# Side-chain replacements in a minibinder against a KIB1-4 beta-propeller protein

The target was a KIB1-4 beta-propeller domain-containing protein from Brassicaceae, possibly represented by a single domain.

Target sequence: MGSLHLNSNNNKLKYQKMRLSNLPKIPDAGREMLDQCYMSKHLVESPSGELFLINWYSQCIHTEEKDGEVEGIHSKTKRFMVFREDEKSKDFSYTEDIGDVCIFLSASEAFCLTASMYPGLKPNSIYYIGHGLGSYDLASGTVHSFYPPRVPMLNHVPFWIPSHL

Starting binder sequence: QDNIIPLYYDKDGRVSSMEVELPEEIVKALQSGDPKDIEKGRKEFKKYMKEVLKKAFPYLSDEEREELANMQLAIYIKQFNN

Predicted structure:
């Protein structure tokens, strides 16, 4: 069953401010990097009914070959910030621990799986497709990108897009 | 066609796709309703998908292929069960 109603609702949405709390302290160099990033917001519900807000930070990268030619422009994931809704206050509180959950995230779609139900999936993680392909470990803040180094004549990064929810 | 699935990939900033044809034995095992057959089917799916990824994207590490195969299996199962 499709999620097309969510996409059609973008034209009818009334924006509602979300209050964020418990924001992480970021050193000045990290703040400068984030200030240069694009950022998108994604809402997703966990299998247990928790609501997460995900801020997805990315940066456009110009790629040059050794011979000095610009081969292309790529988008690269730099960081995520995940916030859990507190049901009482309706604030979204920064967290680095979502438990036995992994988030799958693309530009148009987000969903959660219970990680222990799928051997090989890492809990407390985001698997992402869109600004590169890879995974993000919430506890360590580590982005593991599957985006290969550029080589002449090849710019392939495998990924897949869920076709429905 | 339950045995033909798309594998999407980034090519020069654009989404491209290729079709992956799953062996019918894998599809039958995953659709059997029997936990033993399903578990075997999941293992064979990952093995097959890793070989596809190795051939199509040879610059990936073994660890990256394992992670991508796990991701693809989870997405396939979610789509099939819906």
């Amino acid at each position: 069953m499709g999620s097309l109603h969510l996409n059609s609702n973008n034209n009818k949405l009334k924006y509602q401010k979300m209050r964020l709390s418990n924001l992480p302290k970021i050193p000045d160099a990290g703040r400068e990097m984030l200030d240069q990033c694009y950022m998108s917001k994604h809402l997703v519900e966990s299998p247990s009914g928790e609501l997460f807000l995900i801020n997805w930070y990315s940066q456009c990268i110009h790629t040059e070959e050794k011979d000095g030619e610009v081969e292309g422009i790529h988008s690269k994931t730099k960081r995520f910030m995940v916030f859990r809704e507190d049901e009482k206050s309706k604030d979204f509180s920064y967290t680095e621990d979502i438990g036995d959950v992994c988030i799958f995230l693309s530009a148009s779609e987000a969903f959660c799986l219970t990680a222990s139900m799928y051997p090989g999936l890492k809990p407390n993680s985001i698997y992402y497709i869109g600004h590169g392909l890879g995974s993000y470990d919430l506890a360590s803040g580590t982005v593991h990108s599957f985006y290969p180094p550029r080589v002449p004549m090849l710019n392939h990064v495998p990924f897949w897009i869920p076709s429905h929810l | 066609q339950d045995n033909i699935i798309p594998l999407y990939y980034d090519k020069d900033g654009r989404v491209s796709s290729m079709e992956v044809e799953l062996p019918e034995e894998i599809v039958k095992a995953l659709q059997s309703g029997d936990p033993k057959d399903i578990e075997k089917g999941r293992k064979e799916f990952k093995k097959y998908m890793k070989e596809v990824l190795k051939k199509a994207f040879p610059y990936l590490s073994d660890e990256e292929r394992e992670e991508l195969a796990n991701m693809q299996l989870a997405i396939y199962i979610k789509q099939f069960n819906n």

All structures and binding effects described here were computed, and none was measured.

## 1. Variant K46E

K46, in the binder's second helix, only grazed target P119. In terms of binding the target, K46E presumably left the binder on par with the running best, the starting design, and it was not kept. E46 made no stable contact, and binder N70 lost its hydrogen bond to the backbone of target G120. The tolerance of a charge reversal suggested that this peripheral lysine contributed little.

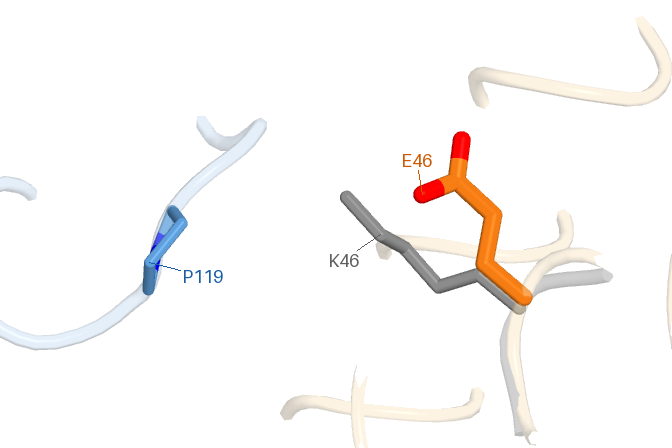
Binder replacement K46E near target P119, with the old side chain in gray, the new one in orange and target residues in blue. Here and below, any dashes link polar atoms that lie close in one sampled model; some don't hold up in repeat predictions, and the text doesn't count them.

## 2. Variant Q72L

Q72, in the binder's third helix, had no persistent contact with the target. Once Q72L was made, the predicted interaction was preserved much as in the running best, which stayed in place. The binder shifted, but L72 also found no lasting partner. The added hydrophobicity probably gained nothing because it was not buried against the target.

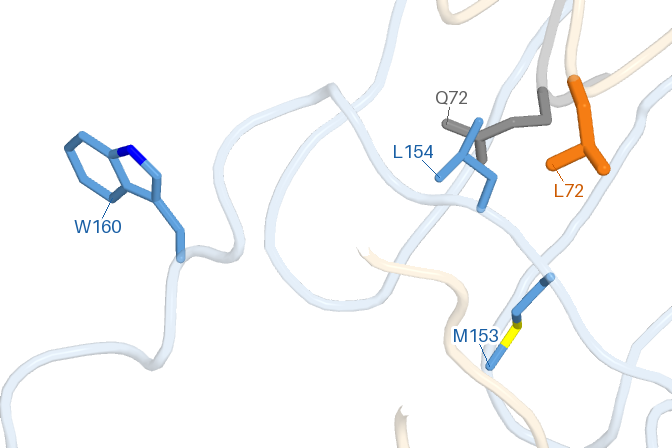
Binder replacement Q72L, with target M153, L154 and W160.

## 3. Variant D10E

D10, in the binder's first strand, lay in marginal contact with target Y147. D10E, when compared with the running best, produced equivalent predicted binding and was not retained. In an altered pose, E10 merely brushed target R150 and V151. The longer acid formed no salt bridge with that arginine and apparently exchanged one tenuous contact for another.

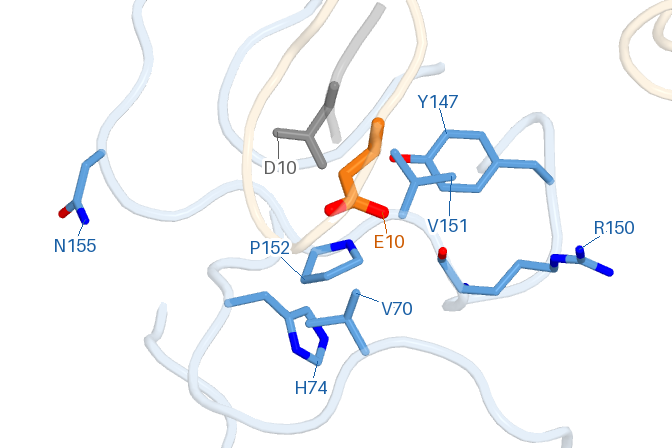
Binder replacement D10E, with target residues including Y147, R150 and V151.

## 4. Variant E64F and M71A

Both replacements lay in the binder's third helix, where E64 rested against target F146 and M71 against the aromatic cluster of target F104, Y127 and W160. Together they presumably made the binder inferior to the running best in binding the target, and both were discarded. No reliable binding arrangement emerged. Alanine could have left a cavity among the rings, and phenylalanine could have crowded position 64, but this variant did not separate the two effects.

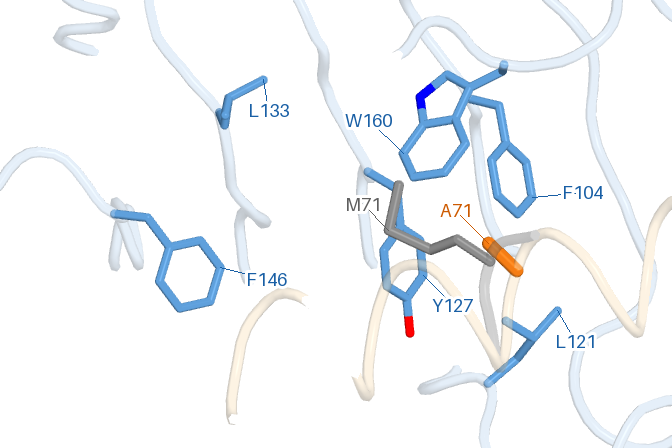
Binder replacement M71A, with target residues including F104, Y127 and W160.

## 5. Variant E67Y

E67, in the binder's third helix, formed a salt bridge with target K122 and lay against target F146. Once E67Y was made, the modelled interaction was undermined, so the glutamate stayed.

Y67 packed against target Y127, L133, G134 and F146 and hydrogen-bonded to the backbone of target Y128 and G134. As the binder moved, its E63 met target F146 while its L68 left that ring, and its I75 switched from target F104 to F111. The new contacts apparently did not repay the loss of the charge pair and the disturbance of existing packing.

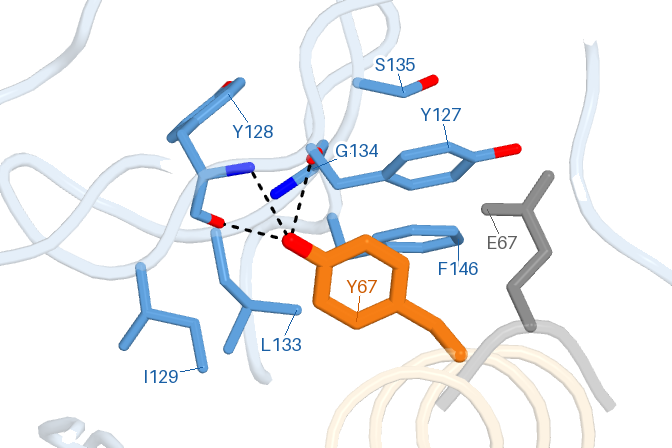
Binder replacement E67Y, with target residues including Y127, Y128, L133, G134 and F146.

## 6. Variant A74M

A74, in the binder's third helix, sat against target Y118 and L121. A74M produced far looser predicted binding than the running best and was rejected. The complex could not be modelled with confidence. Alanine probably allowed the helix to approach this hydrophobic surface closely, leaving too little room for methionine.

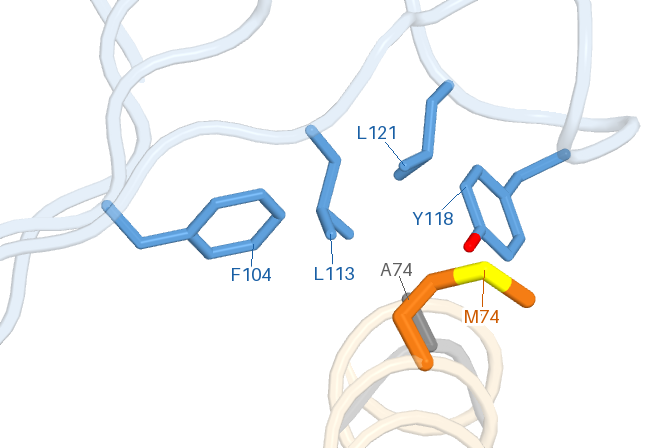
Binder replacement A74M, with target F104, L113, Y118 and L121.

## 7. Variant E64L

E64L exchanged the binder glutamate beside target F146 for a branched hydrocarbon side chain. In terms of binding the target, it presumably made the binder far inferior to the running best, and it was dropped. No dependable pose was available to explain the loss. One inference was that the carboxylate mattered, even though its neighbour on the target was aromatic.

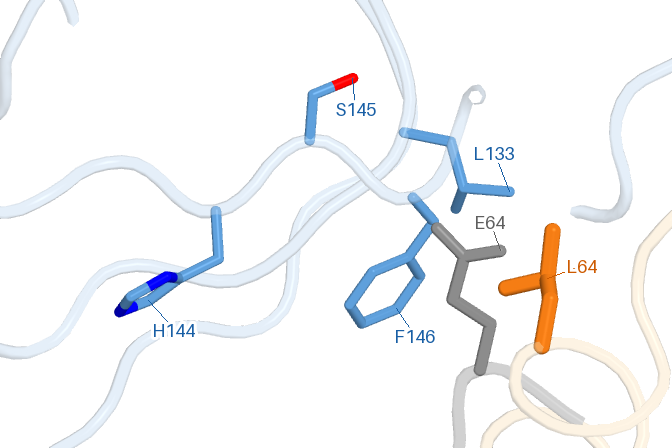
Binder replacement E64L, with target L133, H144, S145 and F146.

## 8. Variant I75L

I75, in the binder's third helix, contacted target F104 and W160. With I75L in place, the computed interaction was preserved as in the running best, and isoleucine was retained. L75 kept both partners and also reached target F111. These aromatic residues seemed to accept either branching pattern in an aliphatic side chain of this size.

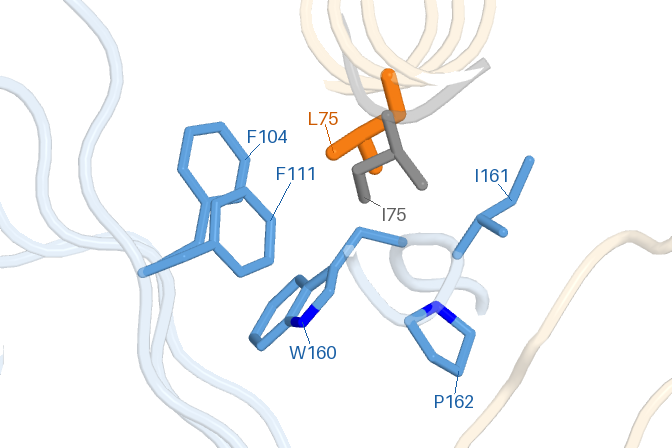
Binder replacement I75L, with target residues including F104, F111 and W160.

## 9. Variant Y59V and M71V

Binder Y59, in a loop, lightly touched target P148, while binder M71 packed against target F104, Y127 and W160. The paired replacements produced predicted binding equivalent to that of the running best, and neither was carried forward.

In a shifted pose, V59 settled against target P148. V71 kept target Y127 and W160 but lost F104, as did binder I75. Closer packing at the loop may have offset poorer packing along the helix, or both changes may have been nearly neutral.

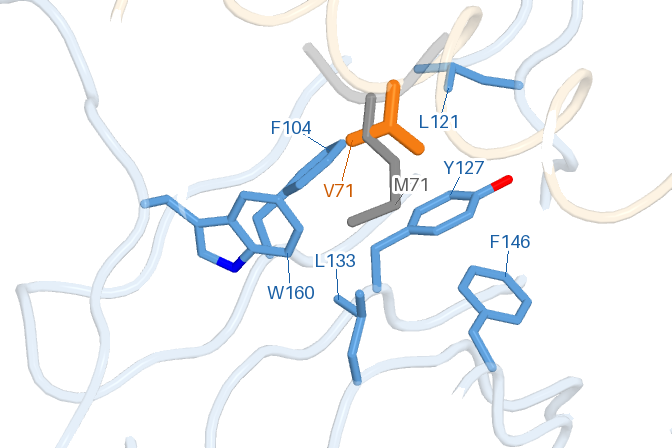
Binder replacement M71V, with target residues including F104, Y127 and W160.

## 10. Variant E64F

Here the binder glutamate resting on target F146 was replaced by phenylalanine, with M71 left intact. E64F presumably made the binder far inferior to the running best in binding the target, and it was not adopted. The pose was again uncertain. This replacement therefore sufficed to lower predicted binding without M71A, perhaps through added bulk or the loss of the acid. Why variant 4 had suffered less was unexplained.

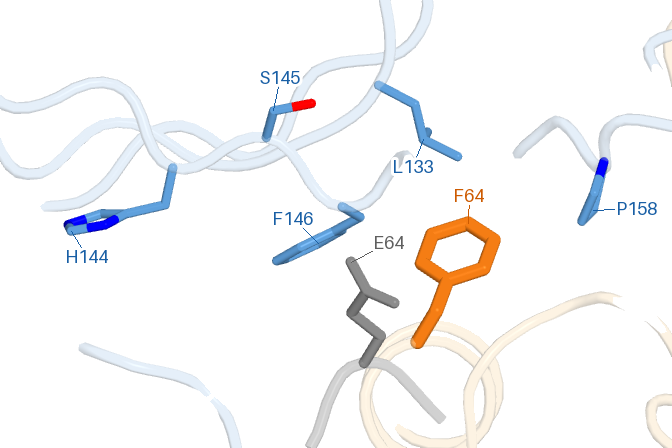
Binder replacement E64F, with target residues including H144, S145 and F146.

## 11. Variant E64R

E64R gave the binder a longer, positively charged side chain where glutamate had met target F146. Once it was made, the predicted interaction was undermined, though less severely than with leucine or phenylalanine alone, and the running best stood. The binder could not be placed reliably. Polarity by itself appeared insufficient, which pointed to a preference for negative charge, limited size or both.

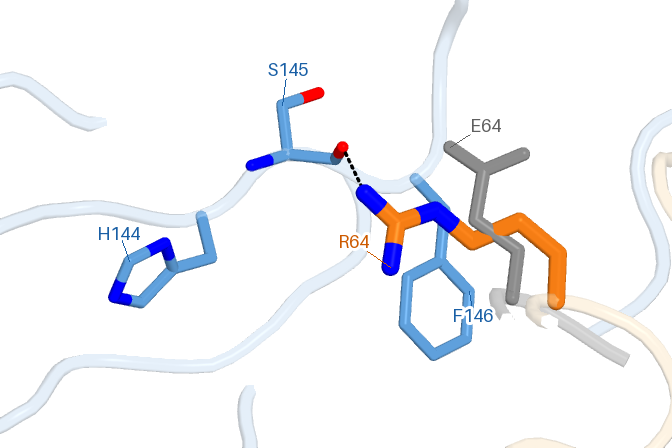
Binder replacement E64R, with target H144, S145 and F146.

## 12. Variant E64Y

E64Y substituted a phenol ring for the binder carboxylate next to target F146. Compared with the running best, it produced far looser predicted binding and was set aside. No trustworthy arrangement was obtained. A hydroxyl group evidently did not compensate for the ring, consistent with a site that disfavored bulky, non-acidic residues.

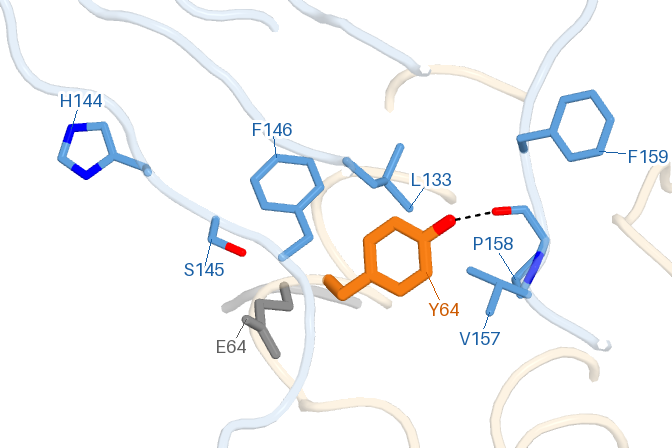
Binder replacement E64Y, with target residues including H144, S145 and F146.

## 13. Variant K78H

K78, late in the binder's third helix, lay across target F111 and L113. In terms of binding the target, K78H presumably made the binder superior to the running best, and this variant took its place.

H78 kept the contact with target F111 but not L113. The binder repositioned, and its Y59 now packed against target P148. A compact, largely neutral imidazole may have suited the aromatic surface better than a flexible, charged lysine, although the change in pose could also have contributed.

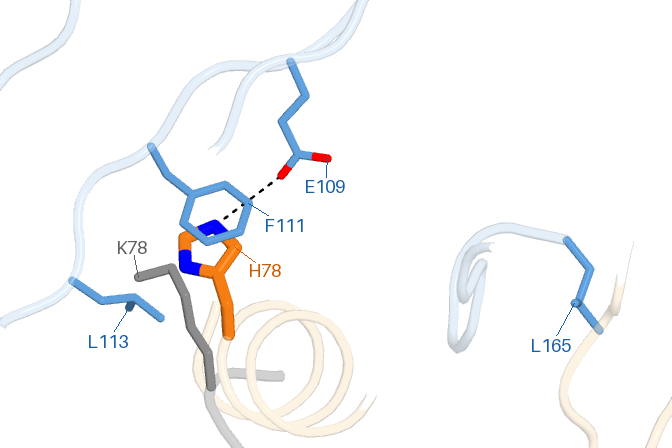
Binder replacement K78H, with target E109, F111, L113 and L165.

## 14. Variant F57V

In the running best, which now carried K78H, binder loop residue F57 leaned on target P158. Once F57V was made, the modelled interaction was strengthened, and the variant became the new running best.

V57 had no lasting target contact. In the adjusted pose, however, binder D10 packed against target Y147, and binder K46 hydrogen-bonded to the backbone of target P119. The benefit was probably indirect, with removal of the ring letting the binder seat more favorably elsewhere.

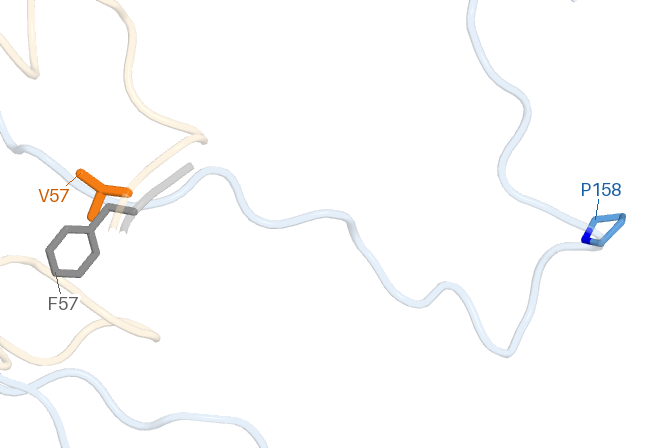
Binder replacement F57V, with target P158.

## 15. Variant D10Q and E64D

Binder D10 now rested on target Y147, and binder E64 still lay against target F146. D10Q with E64D produced tighter predicted binding than the running best, and both were carried forward alongside F57V and K78H.

Q10 packed against target G132, L133 and Y147 and hydrogen-bonded to target S145 and the backbone of target L133. D64 retained target F146 and added a hydrogen bond to target H144. The pose moved, and binder K46 lost its bond to target P119.

An amide can both donate and accept hydrogen bonds, which may have given glutamine options that aspartate and glutamate lacked at position 10. Aspartate at position 64 preserved the negative charge in a shorter side chain. Neither replacement was tested alone, so the gain could be credited only to the pair.

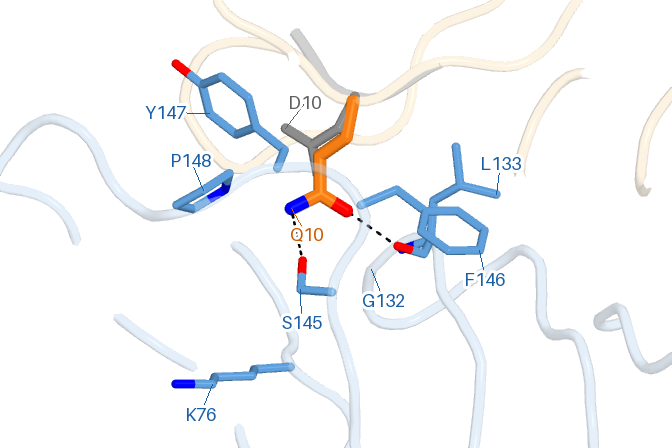
Binder replacement D10Q, with target residues including G132, L133, S145 and Y147.

## 16. Variant Y8P

Y8, in the binder's first strand, packed against target I129 in the running best. In terms of binding the target, Y8P presumably made the binder inferior, and tyrosine was kept.

P8 met target F159 in a rearranged complex. Binder P6 reached target W160, binder R14 reached target L154, and binder Y59 hydrogen-bonded to the backbone of target F146. However, binder Q10 lost its packing against target G132 and L133 and its hydrogen bond to the L133 backbone. Proline lacks a backbone NH and fits strands poorly, so it may have distorted the segment that positioned Q10.

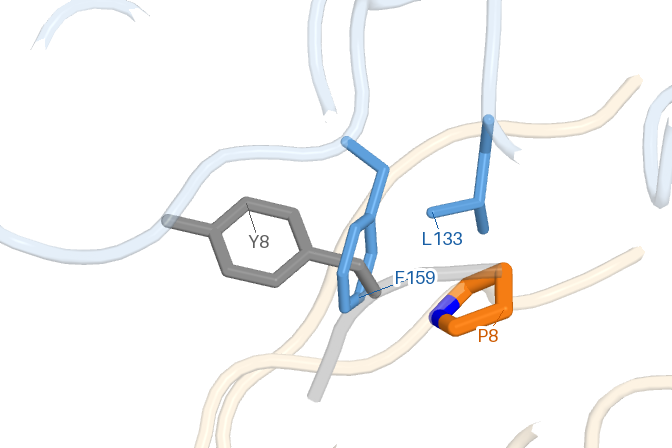
Binder replacement Y8P, with target L133 and F159 and the old binder laid onto the new pose.

## 17. Variant L60F and I75A

Binder loop residue L60 contacted target F146, and binder helix residue I75 contacted target F104. Once L60F and I75A were made, the predicted interaction was severely undermined relative to the running best, and neither was kept.

F60 touched both target F146 and Y147, whereas A75 only skimmed target F111 and W160. The binder shifted, bringing its A74 against target L121 and its H78 against target L113. Lost hydrophobic packing at position 75 was a plausible cause, but crowding by F60 could not be excluded.

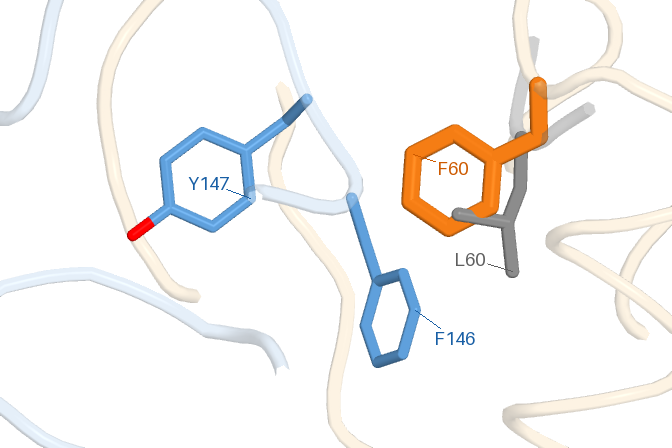
Binder replacement L60F, with target F146 and Y147.

## The final design and the target's preferences

The best design overall was variant 15, which combined D10Q, F57V, E64D and K78H and was predicted to bind far better than the starting design, with a confidently modelled interface.

Final binder sequence: QDNIIPLYYQKDGRVSSMEVELPEEIVKALQSGDPKDIEKGRKEFKKYMKEVLKKAVPYLSDEDREELANMQLAIYIHQFNN

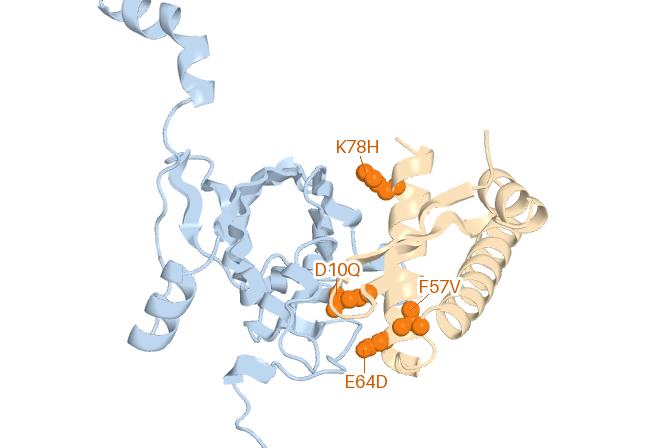
The whole final complex, with the target in pale blue, the binder in pale orange and side chains that differ from the start as orange spheres.

The binder's third helix carried most of the modelled interface, and the predictions favored a hydrophobic middle. Binder L68 lay against target L133 and F146, and binder M71 against target F104, Y127, I129 and L133. Binder A74 and I75 met target F104, while binder A74 and I77 met target Y118. A small residue was favored at position 74, and isoleucine or leucine served equally at 75.

Polar side chains were favored toward the ends of this helix. Position 64 appeared to need an acid beside target F146 and H144. Glutamate was preferred to tyrosine at 67, where it paired with target K122 and hydrogen-bonded to target S135. Histidine was preferred to lysine at 78, where it lay against target F111 and, in the final model, hydrogen-bonded to target E109.

Outside the helix, the predictions favored tyrosine over proline at 8, against target I129, and valine over phenylalanine at 57. Glutamine at 10, bonded to target L133 and S145, was favored in combination with D64. Further contacts, not tested individually, joined binder V15 to target G132 and L133, binder L60 to target F146, and binder R42 and N70 to the backbone of target M117 and G120, respectively.

The predictions argued against hydrophobic, aromatic or basic residues at 64, loss of the salt bridge at 67, added bulk at 74, proline at 8, and L60F combined with I75A. They favored preserving the close fit of the helix and its polar partners over simply adding contacts.